# Minibinder substitutions against an aminotransferase-fold enzyme

The target is an aminotransferase class I/II-fold pyridoxal phosphate-dependent enzyme from Pseudomonadota, possibly a single domain of it.

Target sequence: MGICGSVIDEAIAAQVLEQRDRLLSDTHARIGQRLKTMREWIAGEPLVDWVEPTGGVVCLPHLSGLVGRDMTRFHQRLLADHGTYVGPGHWFDMPAQFVRIGFDWPTAAELQQGLAGISAAMRVELAAS

Starting binder: MFYRIRKRRGDRRNIFFFDAPSVDDFLDDMGIRPDEIERDGNTIRIRYRDDDGDLATLEFERR

Predicted complex (target, then binder):
Amino acid sequence: MGICGSVIDEAIAAQVLEQRDRLLSDTHARIGQRLKTMREWIAGEPLVDWVEPTGGVVCLPHLSGLVGRDMTRFHQRLLADHGTYVGPGHWFDMPAQFVRIGFDWPTAAELQQGLAGISAAMRVELAAS
Amino acid sequence: MFYRIRKRRGDRRNIFFFDAPSVDDFLDDMGIRPDEIERDGNTIRIRYRDDDGDLATLEFERR
């Protein structure tokens, strides 16, 4: 055990504690921006609707455009073609067209890329017979 | 309890929006048949061949 490393670790910990209130405020602002991204996606994507979450970092969009479609194939293509995965509805006792999205989990760029991938994969699914 | 999922295929990083509730359920849903399963503490690593024939690794980290 390095005594020098222990002193540095304590100084870093004290610095983090002094910045705690700033970190909490920044987290709240980030979550607000992520929710704004989700709202913009829902507004621009006619194949999806939702009950907007009142808080938290998770939402349950409804892929209404895919009612009657093979959701297993949709999820498999989404991962294979777009590297993206969202929670399938059957894991939380919802119809298969509901998905669970944790919108603070990815980076801001990953969130935008993932949502675009979902939109693209929905259109591929609709074009398939 | 949930597992955090990461997938590696070359230099590409997959985007997962949530933690999986079960390793087996995720693999079943995705139709993934593991070639290798490795456990290291709270981490489970699955190696498999994807649809393109490329080697991929899934890491499930217990939360």

All structures and binding effects here are computed predictions, not measurements.

## 1. Binder positions 2 and 14

This mutant changes phenylalanine 2 to isoleucine and asparagine 14 to phenylalanine. Phe2 grazes target Arg100, and Asn14 has no consistent partner. The pair is predicted to be tolerated, and the starting binder remains the current lead. Ile2 makes no lasting contact, while Phe14 rests on target His82 and Gly83 to no evident benefit.

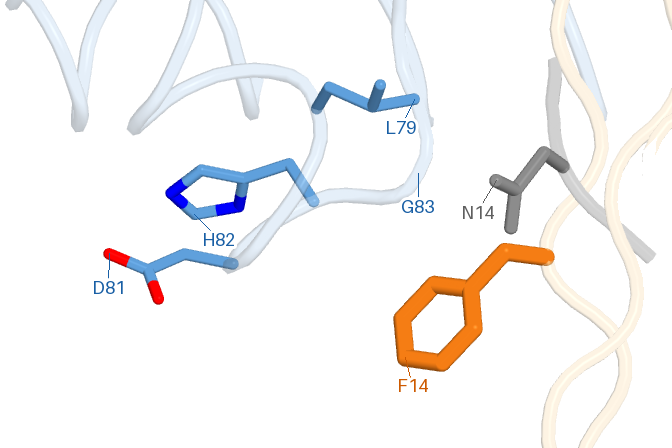
Asparagine 14 (gray) to phenylalanine (orange), with target Leu79, Asp81, His82 and Gly83 (blue). The close-ups each come from a single predicted structure, whose polar contacts are dashed; the text goes by what most predictions agree on, which may be fewer bonds.

## 2. Binder positions 26 and 30

In the binder's helix, phenylalanine 26 goes to leucine and methionine 30 to glutamate. Both lie against target Tyr85, and Met30 also meets His75, Gln76 and Leu79. The mutant ranks about level and is set aside. Leu26 still reaches Tyr85, and Glu30 loses His75 but adds a backbone hydrogen bond with Gln76, perhaps an even trade.

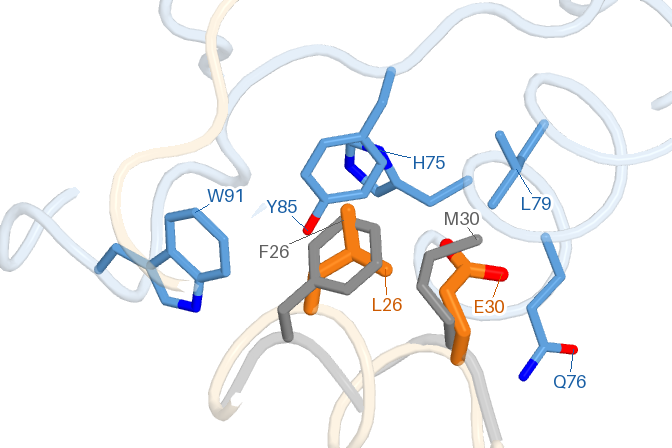
Methionine 30 to glutamate and phenylalanine 26 to leucine, with target His75, Gln76, Leu79, Tyr85 and Trp91.

## 3. Binder positions 16 and 29

The substitutions are phenylalanine 16 to valine and aspartate 29 to proline. Phe16 has no stable contact, whereas Asp29 hydrogen-bonds to target His90 and Trp91. By the model, this mutant is less likely to bind. It cannot be placed reliably on the target, though proline may well disturb the binder's helix.

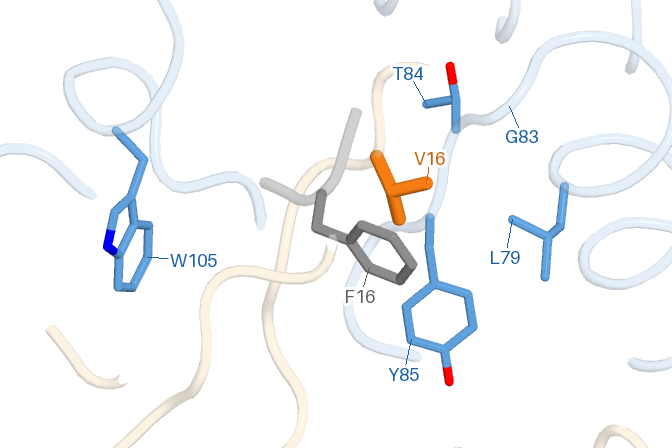
Phenylalanine 16 to valine, with target Leu79, Gly83, Thr84, Tyr85 and Trp105.

## 4. Binder positions 2 and 9

Changing phenylalanine 2 to glutamine and arginine 9 to valine alters residues that only brush target Arg100 and Ala80, respectively. The ranking hardly moves, and neither substitution is kept. The modelled pose is too uncertain to interpret.

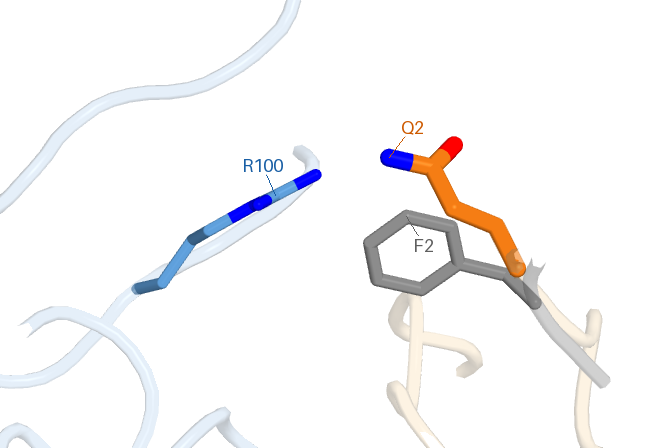
Phenylalanine 2 to glutamine, with target Arg100.

## 5. Binder positions 15 and 29

Here isoleucine 15 to valine accompanies aspartate 29 to phenylalanine. Ile15 skims target Gly83 and Thr84, and Asp29 bonds to His90 and Trp91. The mutant is predicted to bind more tightly and becomes the current lead. Val15 meets target Glu110, while Phe29 settles among Thr72, His75, Pro88, His90 and Trp91, with a backbone hydrogen bond to Gln76. This ring-rich pocket plausibly suits an aromatic group better than a carboxylate, although Val15 may contribute.

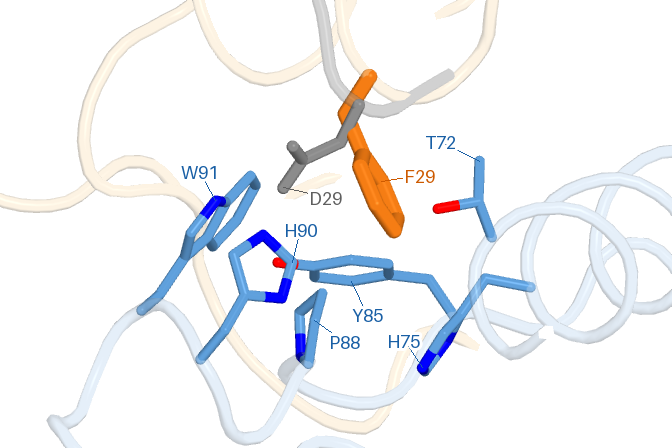
Aspartate 29 to phenylalanine, with target Thr72, His75, Tyr85, Pro88, His90 and Trp91.

## 6. Binder positions 18 and 29

This mutant takes phenylalanine 18 to leucine and phenylalanine 29 to glutamate. Phe18 leans on target Tyr85, and Phe29 fills the pocket by Trp91. It ranks worse than the current lead. No dependable pose emerges, but replacing the pocket's ring with a charge is a plausible cause.

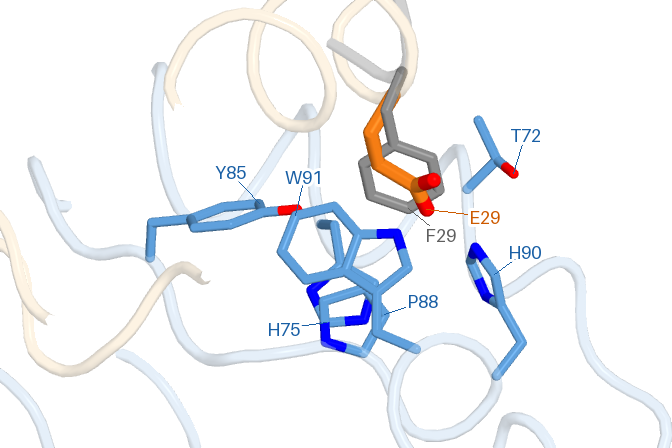
Phenylalanine 29 to glutamate, with target Thr72, His75, Tyr85, Pro88, His90 and Trp91.

## 7. Binder positions 21 and 29

Proline 21 to threonine is paired with phenylalanine 29 to histidine, and both original residues touch target Trp91. Predicted binding is weaker. Thr21 only grazes Trp91 and Arg100, and His29 hydrogen-bonds to target Tyr85 but loses Thr72 and His90. A smaller, polar ring may fill the pocket less well, or the proline may be missed.

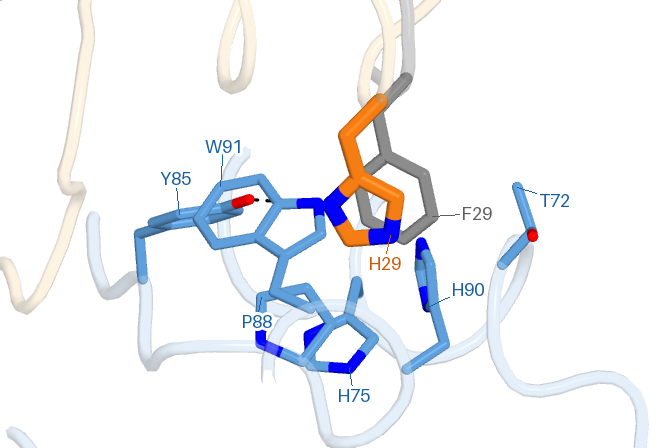
Phenylalanine 29 to histidine, with target Thr72, His75, Tyr85, Pro88, His90 and Trp91.

## 8. Binder positions 18 and 51

The substitutions are phenylalanine 18 to glycine and aspartate 51 to lysine. Phe18 sits against target Tyr85, while Asp51 has no regular contact. The pair is predicted to be advantageous and is carried forward. Gly18 forms a main-chain hydrogen bond with Tyr85, binder Ala20 meets target Trp91, and Lys51 finds no steady partner. Removing the side chain may let the loop lie closer, though the charge reversal could also matter.

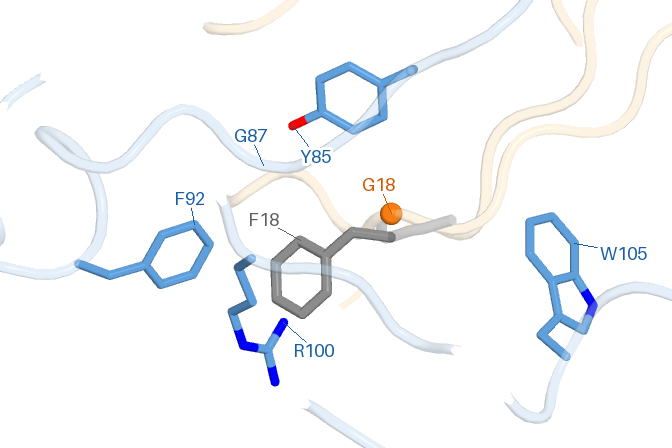
Phenylalanine 18 to glycine, with target Tyr85, Gly87, Phe92, Arg100 and Trp105.

## 9. Binder positions 16 and 26

This mutant changes phenylalanine 16 to tryptophan and phenylalanine 26 to valine. Phe16 touches target Thr84, and Phe26 covers Leu79, Tyr85 and Trp91. By the model it is about as likely to bind, so the current lead stands. Trp16 spreads across target Thr84, Tyr85, Ile101, Pro106, Leu111 and Gly114, while Val26 loses Leu79. Gain and loss may cancel.

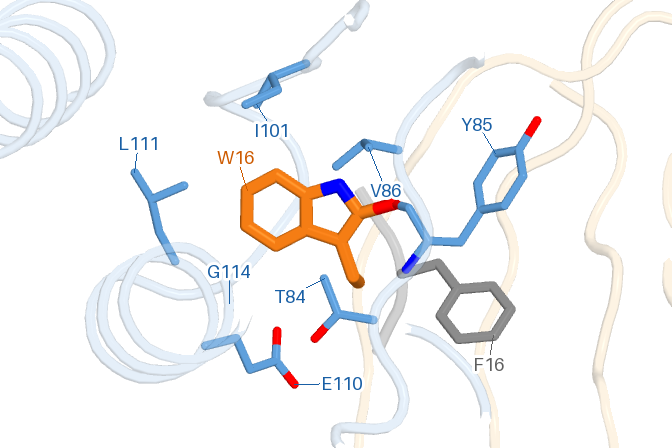
Phenylalanine 16 to tryptophan, with target Thr84, Tyr85, Val86, Ile101, Glu110, Leu111 and Gly114.

## 10. Binder positions 16 and 19

Phenylalanine 16 to methionine comes with aspartate 19 to glutamate. Phe16 rests on target Thr84, and Asp19 has a salt bridge to Arg100 and a backbone hydrogen bond with Tyr85. The mutant ranks better and takes over as the current lead. Glu19 keeps those bonds, and Met16 lies against target Tyr85 and Trp105. Methionine's flexibility or glutamate's longer reach could improve the fit.

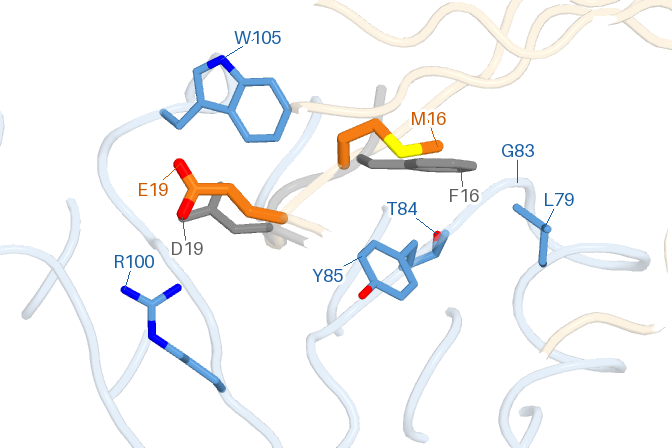
Phenylalanine 16 to methionine and aspartate 19 to glutamate, with target Leu79, Gly83, Thr84, Tyr85, Arg100 and Trp105.

## 11. Binder positions 14 and 17

The substitutions are asparagine 14 to arginine and phenylalanine 17 to leucine. Asn14 brushes target Gly83 and Glu110. Phe17 occupies a largely hydrophobic pocket of target Thr84, Val86, Ile101, Pro106, Leu111 and Gly114, with main-chain hydrogen bonds to Tyr85 and Gly102.

The mutant is predicted to bind much more tightly, and both substitutions enter the current lead. Leu17 retains those bonds and contacts Val86, Ile101, Pro106 and Leu111, while Arg14 rests on Gly83. Binder Phe2 now reaches target Trp91, and binder Lys7 replaces Arg6 in a salt bridge with target Glu110. Leucine may seat more comfortably, but its effect cannot be separated from arginine's.

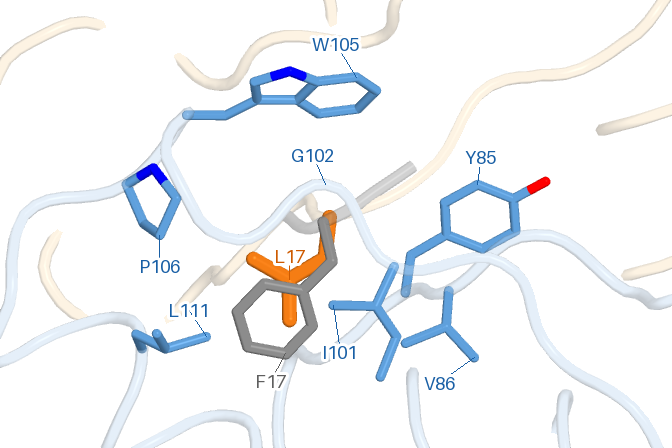
Phenylalanine 17 to leucine, with target Tyr85, Val86, Ile101, Gly102, Trp105, Pro106 and Leu111.

## 12. Binder positions 2 and 17

This mutant takes phenylalanine 2 to valine and leucine 17 to alanine. Phe2 lies on target Trp91 and Phe92, and Leu17 fills the Val86 pocket. It ranks far worse. Val2 loses steady contact, and Ala17 shifts to target Trp105, giving up its main-chain bonds. Alanine is probably too small to anchor the loop.

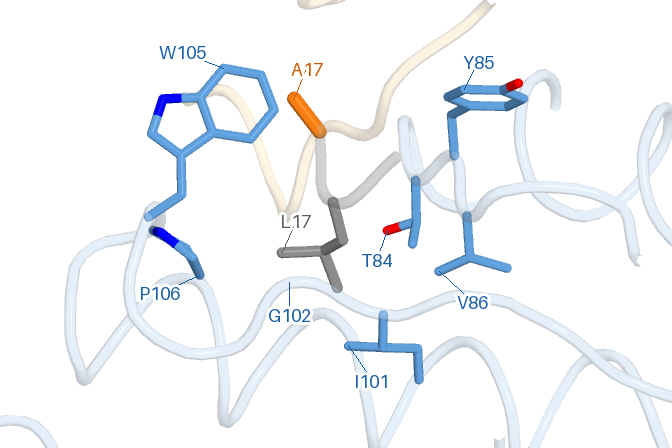
Leucine 17 to alanine, with target Thr84, Tyr85, Val86, Ile101, Gly102, Trp105 and Pro106.

## 13. Binder positions 4 and 18

Arginine 4 to lysine is combined with glycine 18 to arginine. Arg4, on a binder strand, contacts target Trp105, while Gly18 passes lightly over Tyr85, Val86, Gly87, Arg100 and Trp105. The pair is predicted to be severely damaging. There is no trustworthy pose, but a long cation near target Arg100 could bring crowding and repulsion.

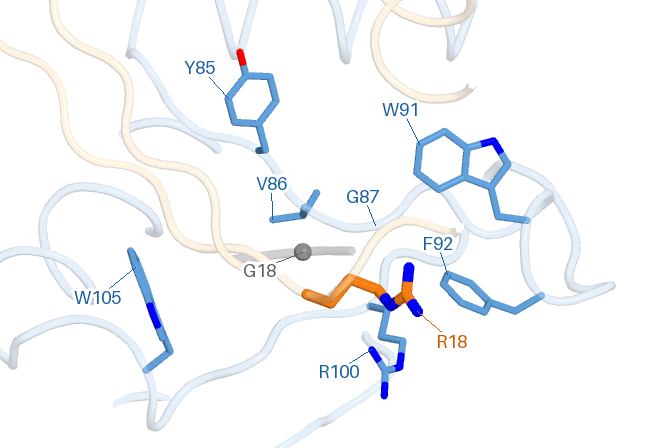
Glycine 18 to arginine, with target Tyr85, Val86, Gly87, Trp91, Phe92, Arg100 and Trp105.

## 14. Binder positions 19 and 29

Two reversions are made, glutamate 19 to aspartate and phenylalanine 29 to aspartate. Glu19 engages target Tyr85, Arg100 and Trp105, and Phe29 occupies the Trp91 pocket. By the model, binding is much less likely. Of those partners Asp19 keeps only Arg100, and Asp29 hydrogen-bonds to target His90 and Trp91. Polar bonds apparently do not make up for the lost packing.

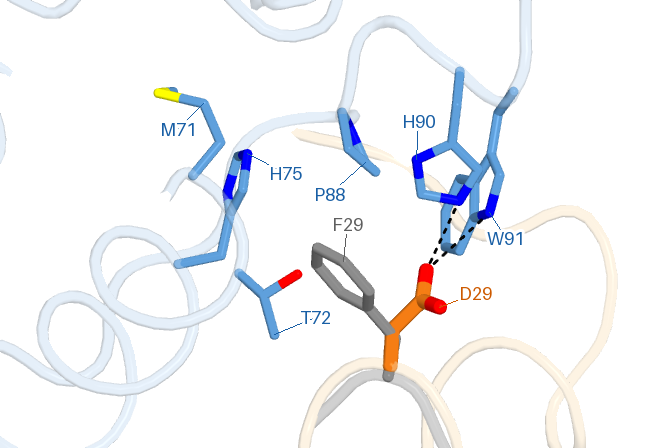
Phenylalanine 29 to aspartate, with target Met71, Thr72, His75, Pro88, His90 and Trp91.

## 15. Binder positions 16 and 29

Here methionine 16 goes to proline and phenylalanine 29 to glutamate, replacing residues that touch target Tyr85 and the Trp91 pocket, respectively. Predicted binding is far weaker. Pro16 moves to target Trp105 and Pro106, and Glu29 hydrogen-bonds to Thr72 and His90 but loses His75. Proline may distort the loop, and a carboxylate again seems a poor substitute for the ring.

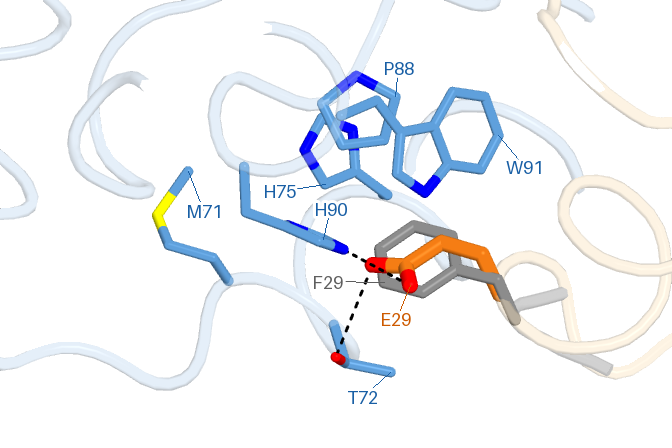
Phenylalanine 29 to glutamate, with target Met71, Thr72, His75, Pro88, His90 and Trp91.

## 16. Binder positions 12 and 17

The substitutions are arginine 12 to asparagine and leucine 17 to tryptophan. Arg12 just reaches target Gln113, and Leu17 sits in the Val86 pocket. The mutant ranks far below the current lead. Asn12 has no steady contact, and Trp17 lies outside the pocket on target Trp105 and Glu110, without the main-chain bonds. The indole is probably too bulky here.

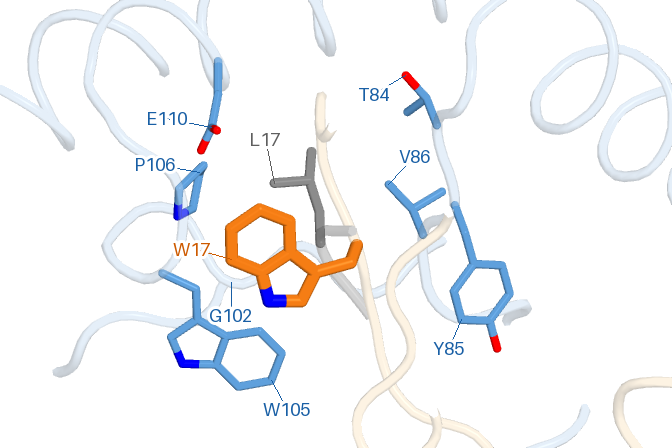
Leucine 17 to tryptophan, with target Thr84, Tyr85, Val86, Gly102, Trp105, Pro106 and Glu110.

## 17. Binder positions 12 and 17

Arginine 12 to threonine and leucine 17 to lysine alter the same light contact with target Gln113 and the same pocket residue. The pair is predicted to be highly damaging. Thr12 finds no partner, while Lys17 leaves the pocket to rest on target Trp105 and form a salt bridge with Glu110. The hydrophobic site presumably rejects the charge.

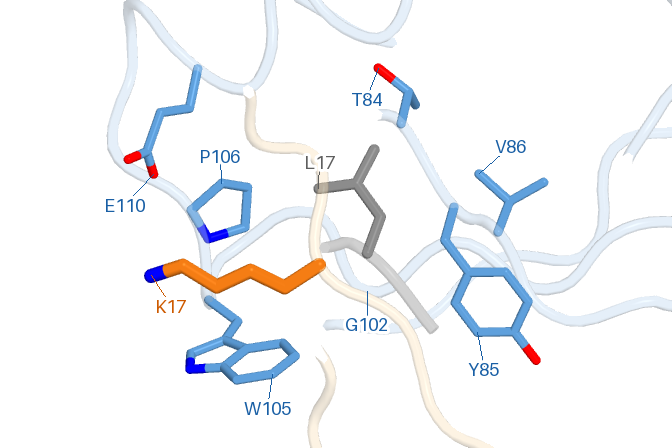
Leucine 17 to lysine, with target Thr84, Tyr85, Val86, Gly102, Trp105, Pro106 and Glu110.

## 18. Binder positions 2 and 20

This mutant changes phenylalanine 2 to tyrosine and alanine 20 to isoleucine. Both original residues touch target Trp91, and Phe2 also meets Phe92. It is much less likely to bind, by the model. Tyr2 has no lasting contact, and Ile20 sits on target Tyr85 instead. The added hydroxyl or the branched bulk may disrupt the fit around Trp91.

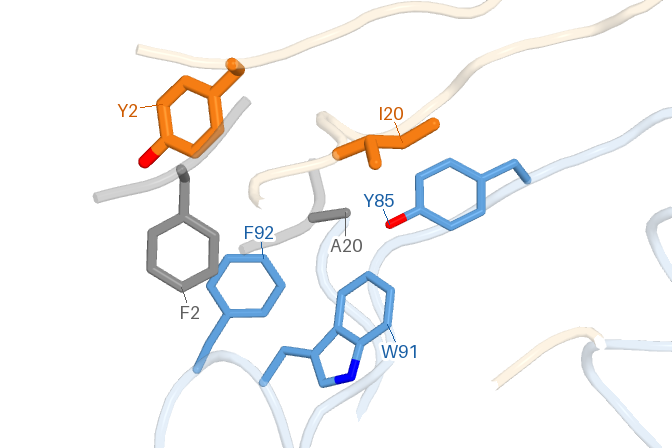
Alanine 20 to isoleucine and phenylalanine 2 to tyrosine, with target Tyr85, Trp91 and Phe92.

## 19. Binder positions 4 and 18

Arginine 4 to glutamate accompanies glycine 18 to arginine. Arg4 lies on target Trp105, and Gly18 skims Tyr85 through Gly87. The mutant ranks far worse. Glu4 all but loses Trp105, which Arg18 now contacts, and binder Val15 loses its main-chain bond to target Gly83. Arg18 may displace the loop, although both mutants carrying it also lack Arg4.

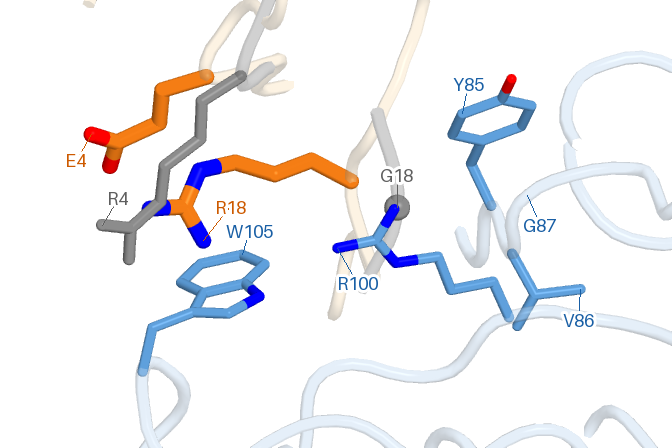
Glycine 18 to arginine and arginine 4 to glutamate, with target Tyr85, Val86, Gly87, Arg100 and Trp105.

## The resulting design

Mutant 11 is the best overall, ranking far better than the start with a confidently predicted interface. It carries Arg14, Val15, Met16, Leu17, Gly18, Glu19, Phe29 and Lys51.

Final binder: MFYRIRKRRGDRRRVMLGEAPSVDDFLDFMGIRPDEIERDGNTIRIRYRDKDGDLATLEFERR

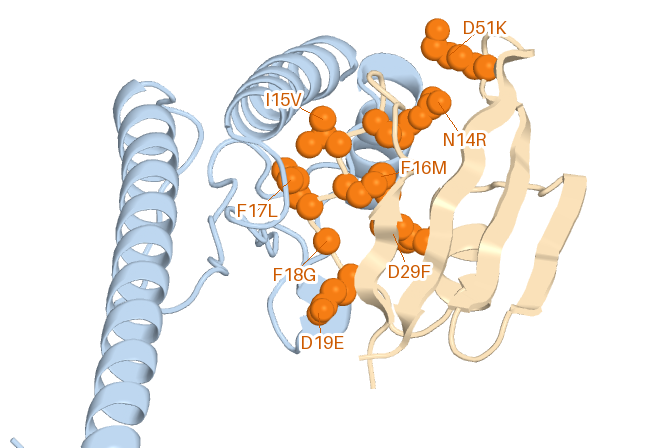
The final complex, with the target pale blue, the binder pale orange and the substituted side chains as orange spheres.

## What the predictions favor

The predictions favor a binder loop that hydrogen-bonds to the target's main chain at Gly83, Tyr85 and Gly102, anchored by a medium-sized hydrophobe at binder position 17. Leucine there fits among target Val86, Ile101, Pro106 and Leu111, whereas alanine, tryptophan and lysine all leave the pocket. The preferred neighbors are Val15, a flexible Met16, Gly18 and Glu19, which pairs with target Arg100.

The second anchor is phenylalanine at binder position 29, among target Thr72, His75, Pro88, His90 and Trp91. Binder Phe2, Ala20 and Pro21 also cover target Trp91, and Arg4 rests on Trp105. Binder Lys7 and Lys51 form salt bridges with target Glu110 and Asp81. Binder positions 26 and 30 appear more forgiving.

Avoid polar or acidic residues at binder position 29, arginine at 18, proline at 16 or 29, and probably added bulk at 20. Because every substitution comes paired with another, these preferences are inferences, best supported at positions 17 and 29.